The target is an Ecp2 effector protein domain-containing protein from Botryosphaeriaceae fungi: MKFFSSAITAAVFGLTVSSAVAAPTNSDASLDIEKRVDCVANAAIIRKWSEDALTRYRVAFSITRQDIDSDTFGQSCSEFGGDAITRCSAINNNIACYHSAADQSWVVDNNQVAGVGDSVEDCVIAAFRDKLASKWGCHV

The starting binder is a nanobody: QVQLQESGGGLVQAGGSLRLSCAASGSVSSNAMWTWYRQAPGKQREWVATMLSDGKTFYASSVEGRFTLSRDNAKNTVYLQMNSLKPEDTAVYYCNLYSSSGRYWGQGTQVTVSS

A model of the two together, with the target as the first chain:
């Protein structure tokens, strides 16, 4: 008799109640909640110079929220490039990330082939800015 | 939802000045970033100047000291003051806006500098 109604399975009923009630609340709400009201992600060319057959860019990147440790934020430089390199017809060359005292900003210095035009770099930067916004819950 | 309109281009003699304007229609965040690019005939588009969201400005070395960015938030407009113009500044100038609603380009304004 233990089968009782094991069937009873009050367990079953309990399971269904719990599961059904808590279904998919996470997707939309968590996205909305993670955006900070006044945080904006920035990334833009701030310097450009020639290095032989390459053009070197300094890209400043920042977020406007004040509650993130600077060194922790600076690690975001690892988001630069990635799949955007192929999509933008760019190269991923000689990446250097540091906090520039002269520019008062985190920067990523990087190269593109000379003569391809600054639009190639701008394409990569737009993707980087989107990744920063996603990572830190900011708007672009 | 934002549209950009450049204006202020034209023909000017070397050594002269022009002020370009880029006006945004629609809602623009006070912390938007603005950039200017230019494209000369037969050349790739090149970066000219950047204004970050905090108002700091940066310039390509070819124009630094001659060009100045400014903005009027009440008019949703950024300006590029171009002084000591040279024939190599001849190009179509494009403004670009990065804002919370997206990234927008203007249609460009022609600047022609005669020697």

The site spans the target's strand from V40 to K48, nearby strand residues A60 and S62, a helix carrying D118, D122 and R129, and several loops, including the chain's end at H139 and V140. At the start, the nanobody's CDR1 and CDR2 lie along the strand, while CDR3 meets the helix and the chain's end. Framework residues Y37, Q44, R45 and W47 also take part.

Residues are numbered sequentially along each chain, not by an antibody scheme. All structures and binding effects here are computed, and none has been measured in a laboratory. Each step alters the running best and is compared with it.

## Step 1: Glutamate in CDR3

What does S100E do to the starting nanobody? Predicted affinity falls. The binder's S100 makes a backbone-to-backbone hydrogen bond with target V140. Glutamate loses that bond and only grazes target D38, C39, V40 and H139, so it seems to give up a defined contact without finding a partner for its charge. The starting design remains the running best.

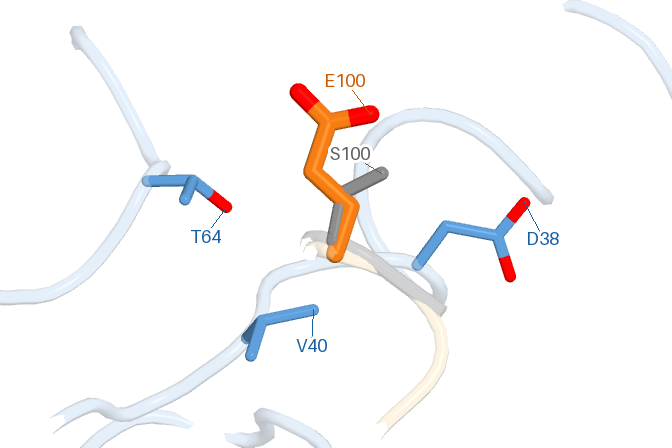
S100E near target D38, V40 and T64, with the old side chain in gray, the new one in orange and target residues in blue. Only one of the repeated predictions is pictured each time, with dashes for its possible hydrogen bonds; some don't hold up in repeat predictions, and the text doesn't count them.

## Step 2: A ring in CDR1

How does the binder respond to M33F? It is expected to be a much stronger binder. M33 rests on target N42, A43 and A44. Phenylalanine keeps all three contacts, reaches A60 and adds a backbone hydrogen bond to N42. Alanines leave the surface of a strand open, and a flat, rigid ring probably covers it better than a flexible methionine.

The neighbors adjust too. Binder N31 gains a backbone hydrogen bond to target N42 and a contact with T64, and binder T50 settles against target I46, although binder S53 loses its bond to N42. M33F is carried forward.

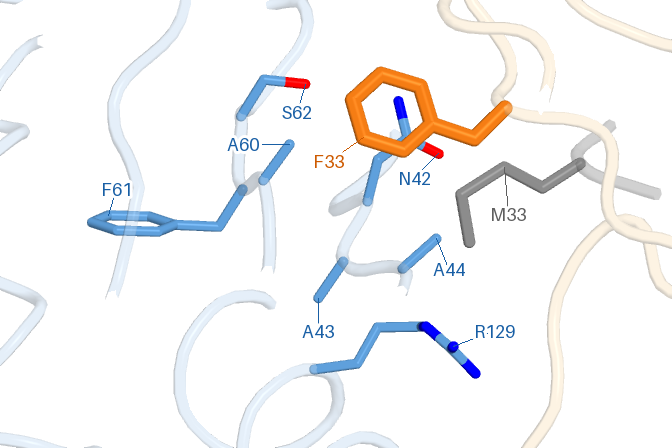
M33F beside target N42, A43, A44, A60 and S62.

## Step 3: Two leucines

What happens with T50L+S100L? Predicted affinity is far lower, and the binder has no reliable placement on the target. In CDR2, T50 hydrogen-bonds to the backbone of target I45 and leans on I46. Leucine is bulkier and has no hydroxyl to offer. S100 has no stable contact in the running best, which makes position 50 the likelier cause, but the pair does not separate them. Neither is kept.

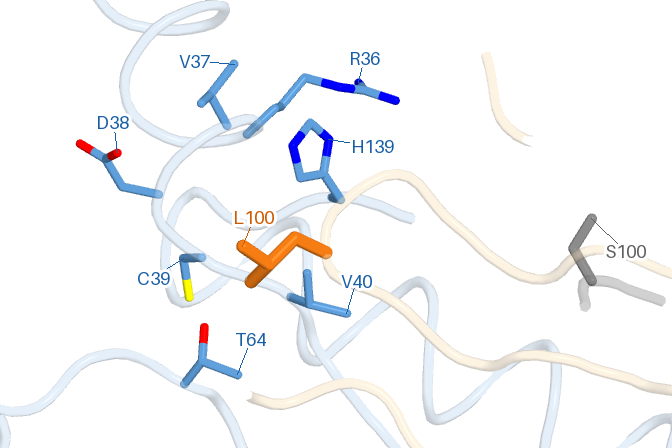
S100L near target D38, C39, V40 and H139.

## Step 4: Aspartate in CDR3

Where does S99D take the design? It is predicted to bind worse. Binder S99 makes a backbone hydrogen bond to target R129, and an acid near an arginine might seem a natural match. Instead the pose shifts, the bond disappears and D99 merely brushes target V40 and V140. Binder F33 also loses its bond to N42 and its contact with A60, so the cost may be spread across the interface. The M33F design stays the running best.

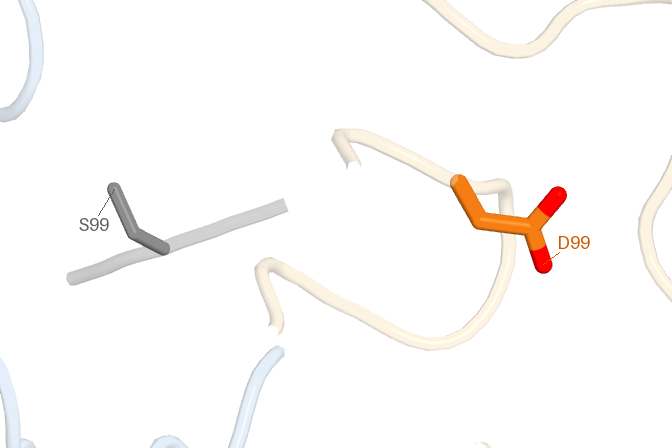
S99D, with no target residue close enough to be drawn.

## Step 5: Arginine at 98

What is the effect of Y98R? Predicted affinity drops sharply. The tyrosine in CDR3 lies against target R129, and aromatic rings are good partners for arginine's flat, charged end. The substitution puts a second positive charge there, which probably repels it. Binder N31 picks up target V40, but F33 loses its N42 bond and A60 contact, and Y37 no longer rests on D122. Tyrosine stays.

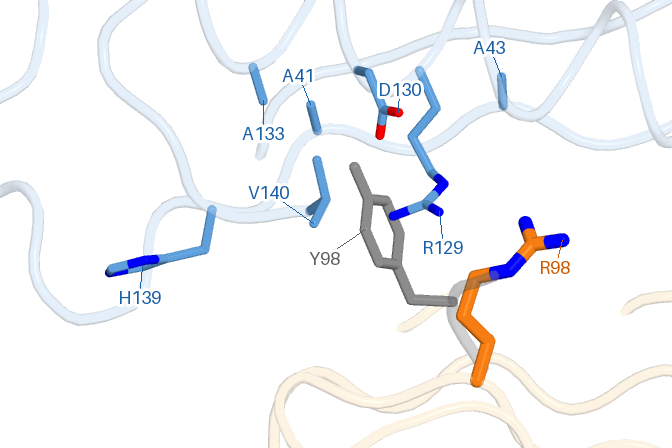
Y98R with target A41, A43, R129 and D130.

## Step 6: Leucine at 58

How does F58L fare? It underperforms badly in silico, leaving the binder's position uncertain. In CDR2, F58 sits against target I46 and D103. Leucine is also hydrophobic, but it is smaller and not flat, which suggests that this contact depends on the ring's size or shape. The running best is unchanged.

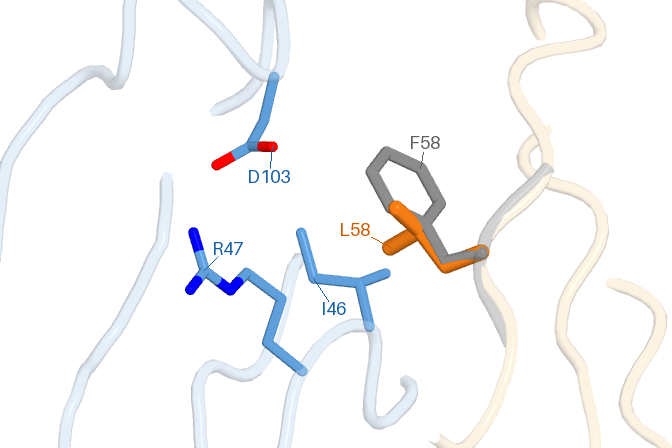
F58L beside target I46, R47 and D103.

## Step 7: Two acids together

What comes of combining S99D+S100E? Predicted affinity rises. Binder D99 now keeps the backbone hydrogen bond to target R129. E100 lightly touches R129 as well as D38, C39, V40, H139 and V140, and framework R45 gains a contact with target S119.

Each substitution lowered predicted affinity alone, though S100E was tried before F33 was present. Perhaps the pair holds the loop where its negative charge can complement R129, but neither acid forms a salt bridge, and the contacts explain the gain only partly. Both join M33F in the new running best.

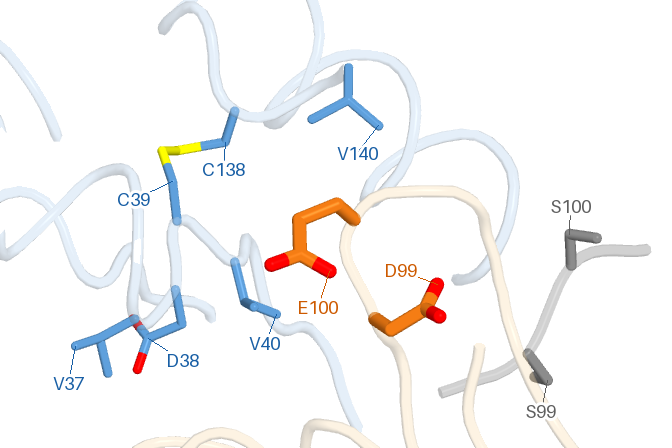
S99D+S100E near target D38, C39, V40 and V140.

## Step 8: Leucine at 100

What does E100L change? The variant is expected to be a far weaker binder. Leucine packs against target V40 and H139 more firmly than glutamate does. Yet binder F33 loses its N42 bond and A60 contact, and R45 leaves S119. The same F33 contacts vanish with S99D alone, which suggests that D99 needs E100 beside it. Better local packing can come at the expense of the wider fit, and E100 is retained.

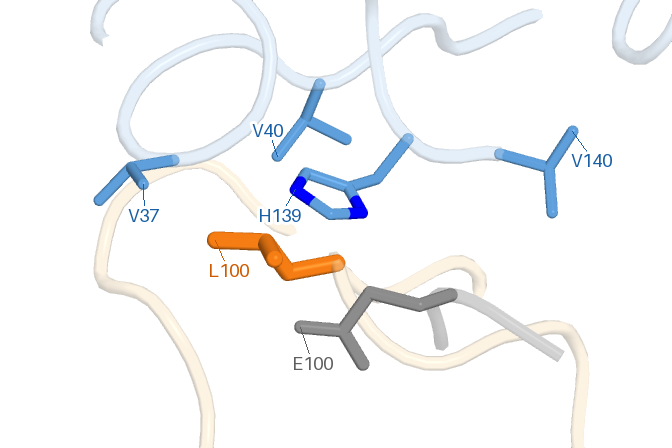
E100L with target V37, V40, H139 and V140.

## Step 9: Proline at 58

How does the design take F58P? Predicted affinity falls steeply, and no dependable pose emerges. Proline cannot supply the broad face that binder F58 presents to target I46 and D103, and its constrained backbone may also distort this part of CDR2. F58 stays.

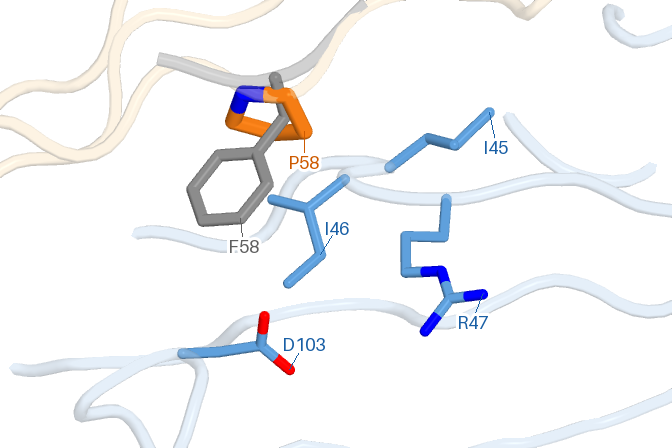
F58P near target I45, I46, R47 and D103.

## Step 10: Leucine at 33

What follows from F33L? The binder is predicted to bind much worse, with no trustworthy placement. In the running best, F33 covers target N42, A43, A44, A60 and S62, and its backbone bonds to N42. A shorter, forked side chain probably cannot span that patch as a ring does, or adapt to it as the original methionine could. The substitution is dropped.

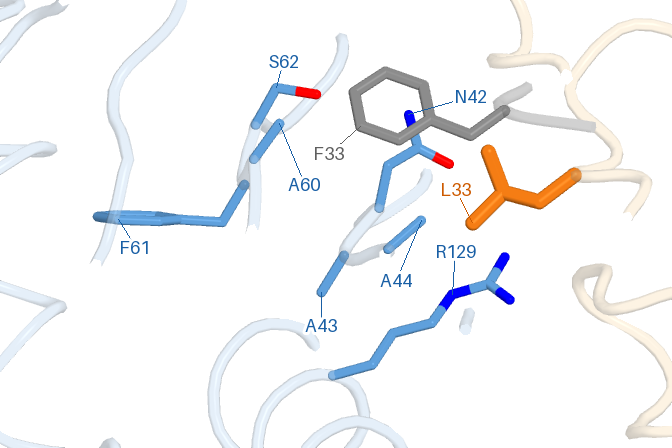
F33L beside target N42, A43, A44, A60 and S62.

## Step 11: Isoleucine at 33

And what about F33I? Predicted affinity is again far lower, and the complex is unresolved. Isoleucine branches right next to the backbone, placing its bulk there instead of out toward target A60 and S62. Together with leucine, it suggests that being hydrophobic is not enough at this position. F33 remains.

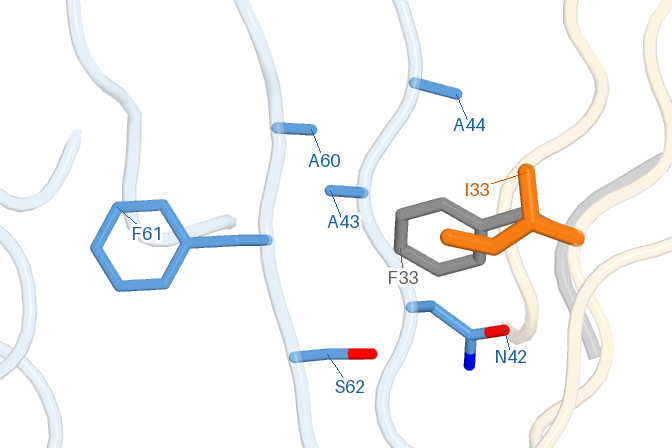
F33I with target N42, A43, A44, A60 and S62.

## Step 12: Proline at 50

What does T50P do? It underperforms by a wide margin in silico and yields no convincing pose. Proline removes the hydroxyl of binder T50, the likely donor to the backbone of target I45, and may strain the binder's own strand. Both replacements tried here lack that hydroxyl, though either could also be a poor fit in shape. Threonine is kept.

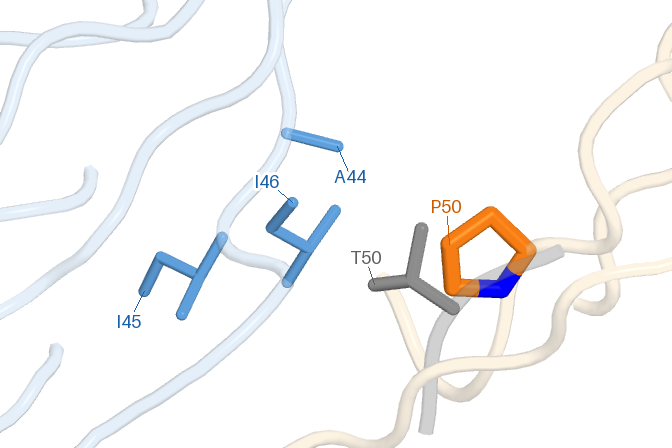
T50P beside target A44, I45 and I46.

## Step 13: Changes in two loops

How does A32N+L52M turn out? The result is expected to be a much weaker binder, with no clear position on the target. Binder A32 just grazes target N42, while L52 rests on A60. Asparagine could crowd the space beside F33, or methionine could fit A60 less snugly. The two effects cannot be separated, and neither substitution is carried forward.

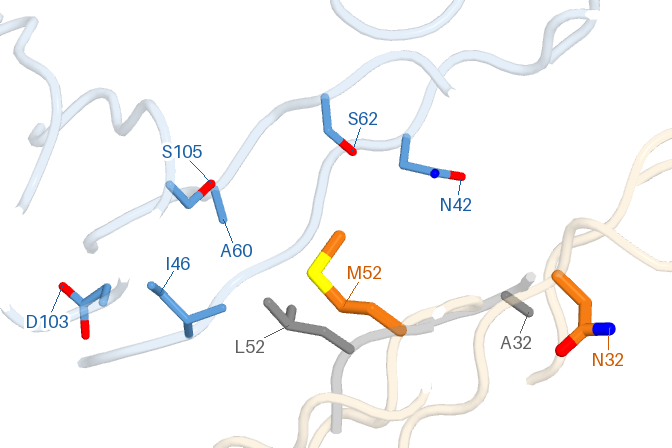
A32N+L52M near target N42, I46, A60 and S62.

## Step 14: Glycine at 98

What happens with Y98G? Predicted affinity falls a long way. Without a side chain, binder position 98 loses target R129 and makes only a faint contact with N42. The binder's R103 now lies close to R129, bringing like charges together. F33 loses its N42 bond and A60 contact, and W47 stops packing on D118. The tyrosine may both cover R129 and help keep the two arginines apart, and it stays in the running best.

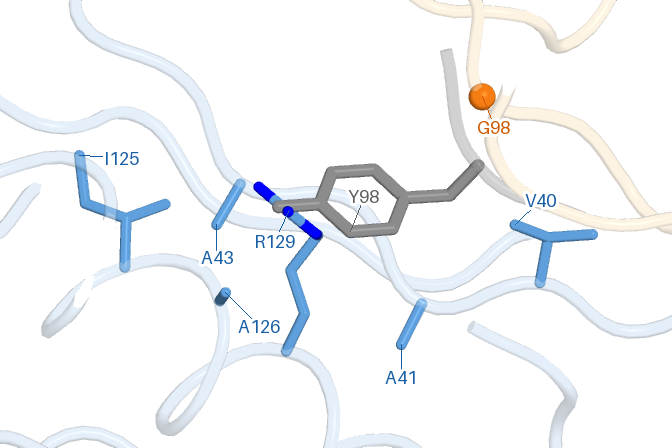
Y98G with target A41, A43, I125, A126 and R129.

## Step 15: Asparagine and lysine

What is the effect of S29N+L52K? This variant is predicted to bind far worse. In CDR1, N29 turns a glancing contact with target V40 into real packing. In CDR2, K52 gives up leucine's seat on A60 and only skims A60, D103, Q104 and S105, with no salt bridge to D103.

Binder W47 also loses its bond to the I45 backbone, T50 leaves I46, and R45 leaves S119. The losses near CDR2 point toward the lysine, but the pair cannot prove it. Both are discarded.

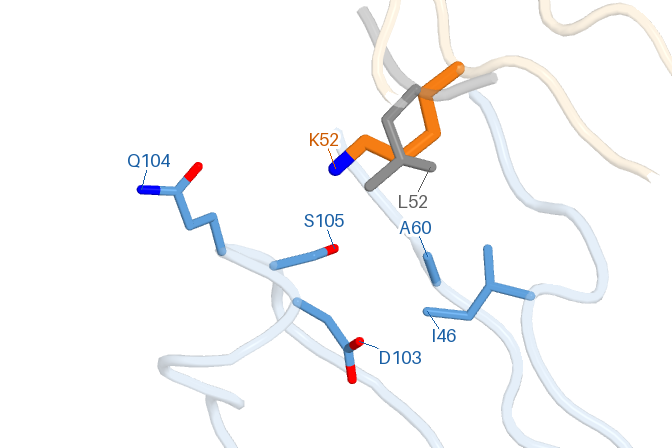
L52K near target I46, A60, D103, Q104 and S105.

## Step 16: Lysine and isoleucine

Where does F58K+E100I lead? Predicted affinity is much lower, and the binder finds no reliable pose. Lysine removes the ring that meets target I46 and D103, while isoleucine removes the acid beside binder D99. Earlier single substitutions at each position were costly, so both may contribute. The running best stands.

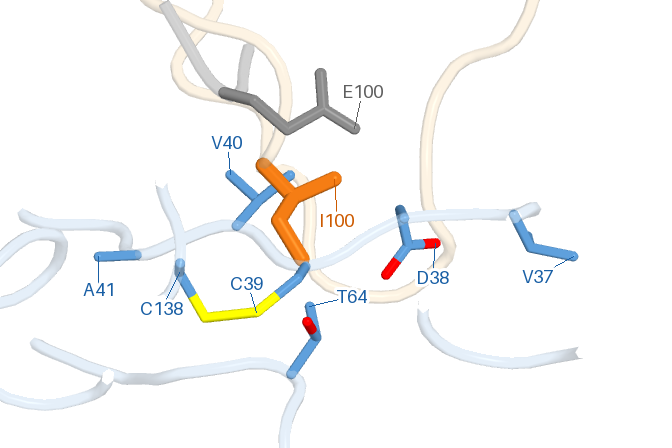
E100I near target D38, C39, V40 and T64.

## Step 17: Tyrosine and valine

How does F58Y+Y98V fare? It underperforms heavily in silico. Binder Y58 keeps target I46 but loses D103, and V98 still touches R129. The pose shifts, however: N31 and F33 lose their backbone bonds to N42, N31 moves from T64 to V40, and F33 meets R129.

Binder R103 also approaches R129, as it does with glycine at 98. That resemblance hints that valine is too small, although the added hydroxyl at 58 may share responsibility. Neither is kept.

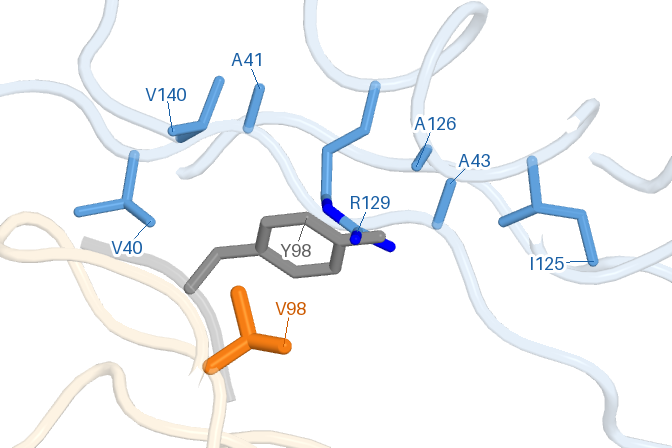
Y98V with target A41, A43, I125, A126 and R129.

## What the predictions favor

The best design overall carries M33F+S99D+S100E. Its modelled interface is confident, and its predicted affinity is far higher than that of the start.

Its sequence is: QVQLQESGGGLVQAGGSLRLSCAASGSVSSNAFWTWYRQAPGKQREWVATMLSDGKTFYASSVEGRFTLSRDNAKNTVYLQMNSLKPEDTAVYYCNLYDESGRYWGQGTQVTVSS

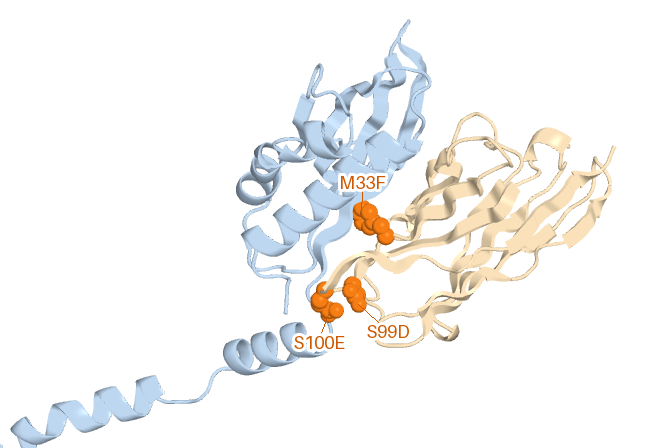
The final complex, with the target in pale blue, the binder in pale orange and side chains that differ from the start as orange spheres.

The predictions favor aromatic side chains at three binder positions: F33 across the open patch of target N42, A43, A44, A60 and S62, F58 against I46 and D103, and Y98 against R129. They also favor a small hydrogen-bonding residue at 50, facing the I45 backbone. Leucine at 52 appears to suit A60, though it was only changed in pairs. In CDR3, D99 and E100 are favored together.

The framework supplies much of the remaining interface. Binder W47 lies across target I45 to K48 and D118, while Y37 and R45, with R103 from CDR3, engage D122. These residues were never varied, so their importance is inferred from contacts alone.

The changes to avoid are branched aliphatic side chains at 33, loss of the ring at 58 or 98, positive charge next to target R129, proline at 50, and a hydrophobic replacement for E100. Above all, the predictions favor keeping F33 bonded to N42 and seated on A60, contacts that repeatedly disappear in variants with lower predicted affinity.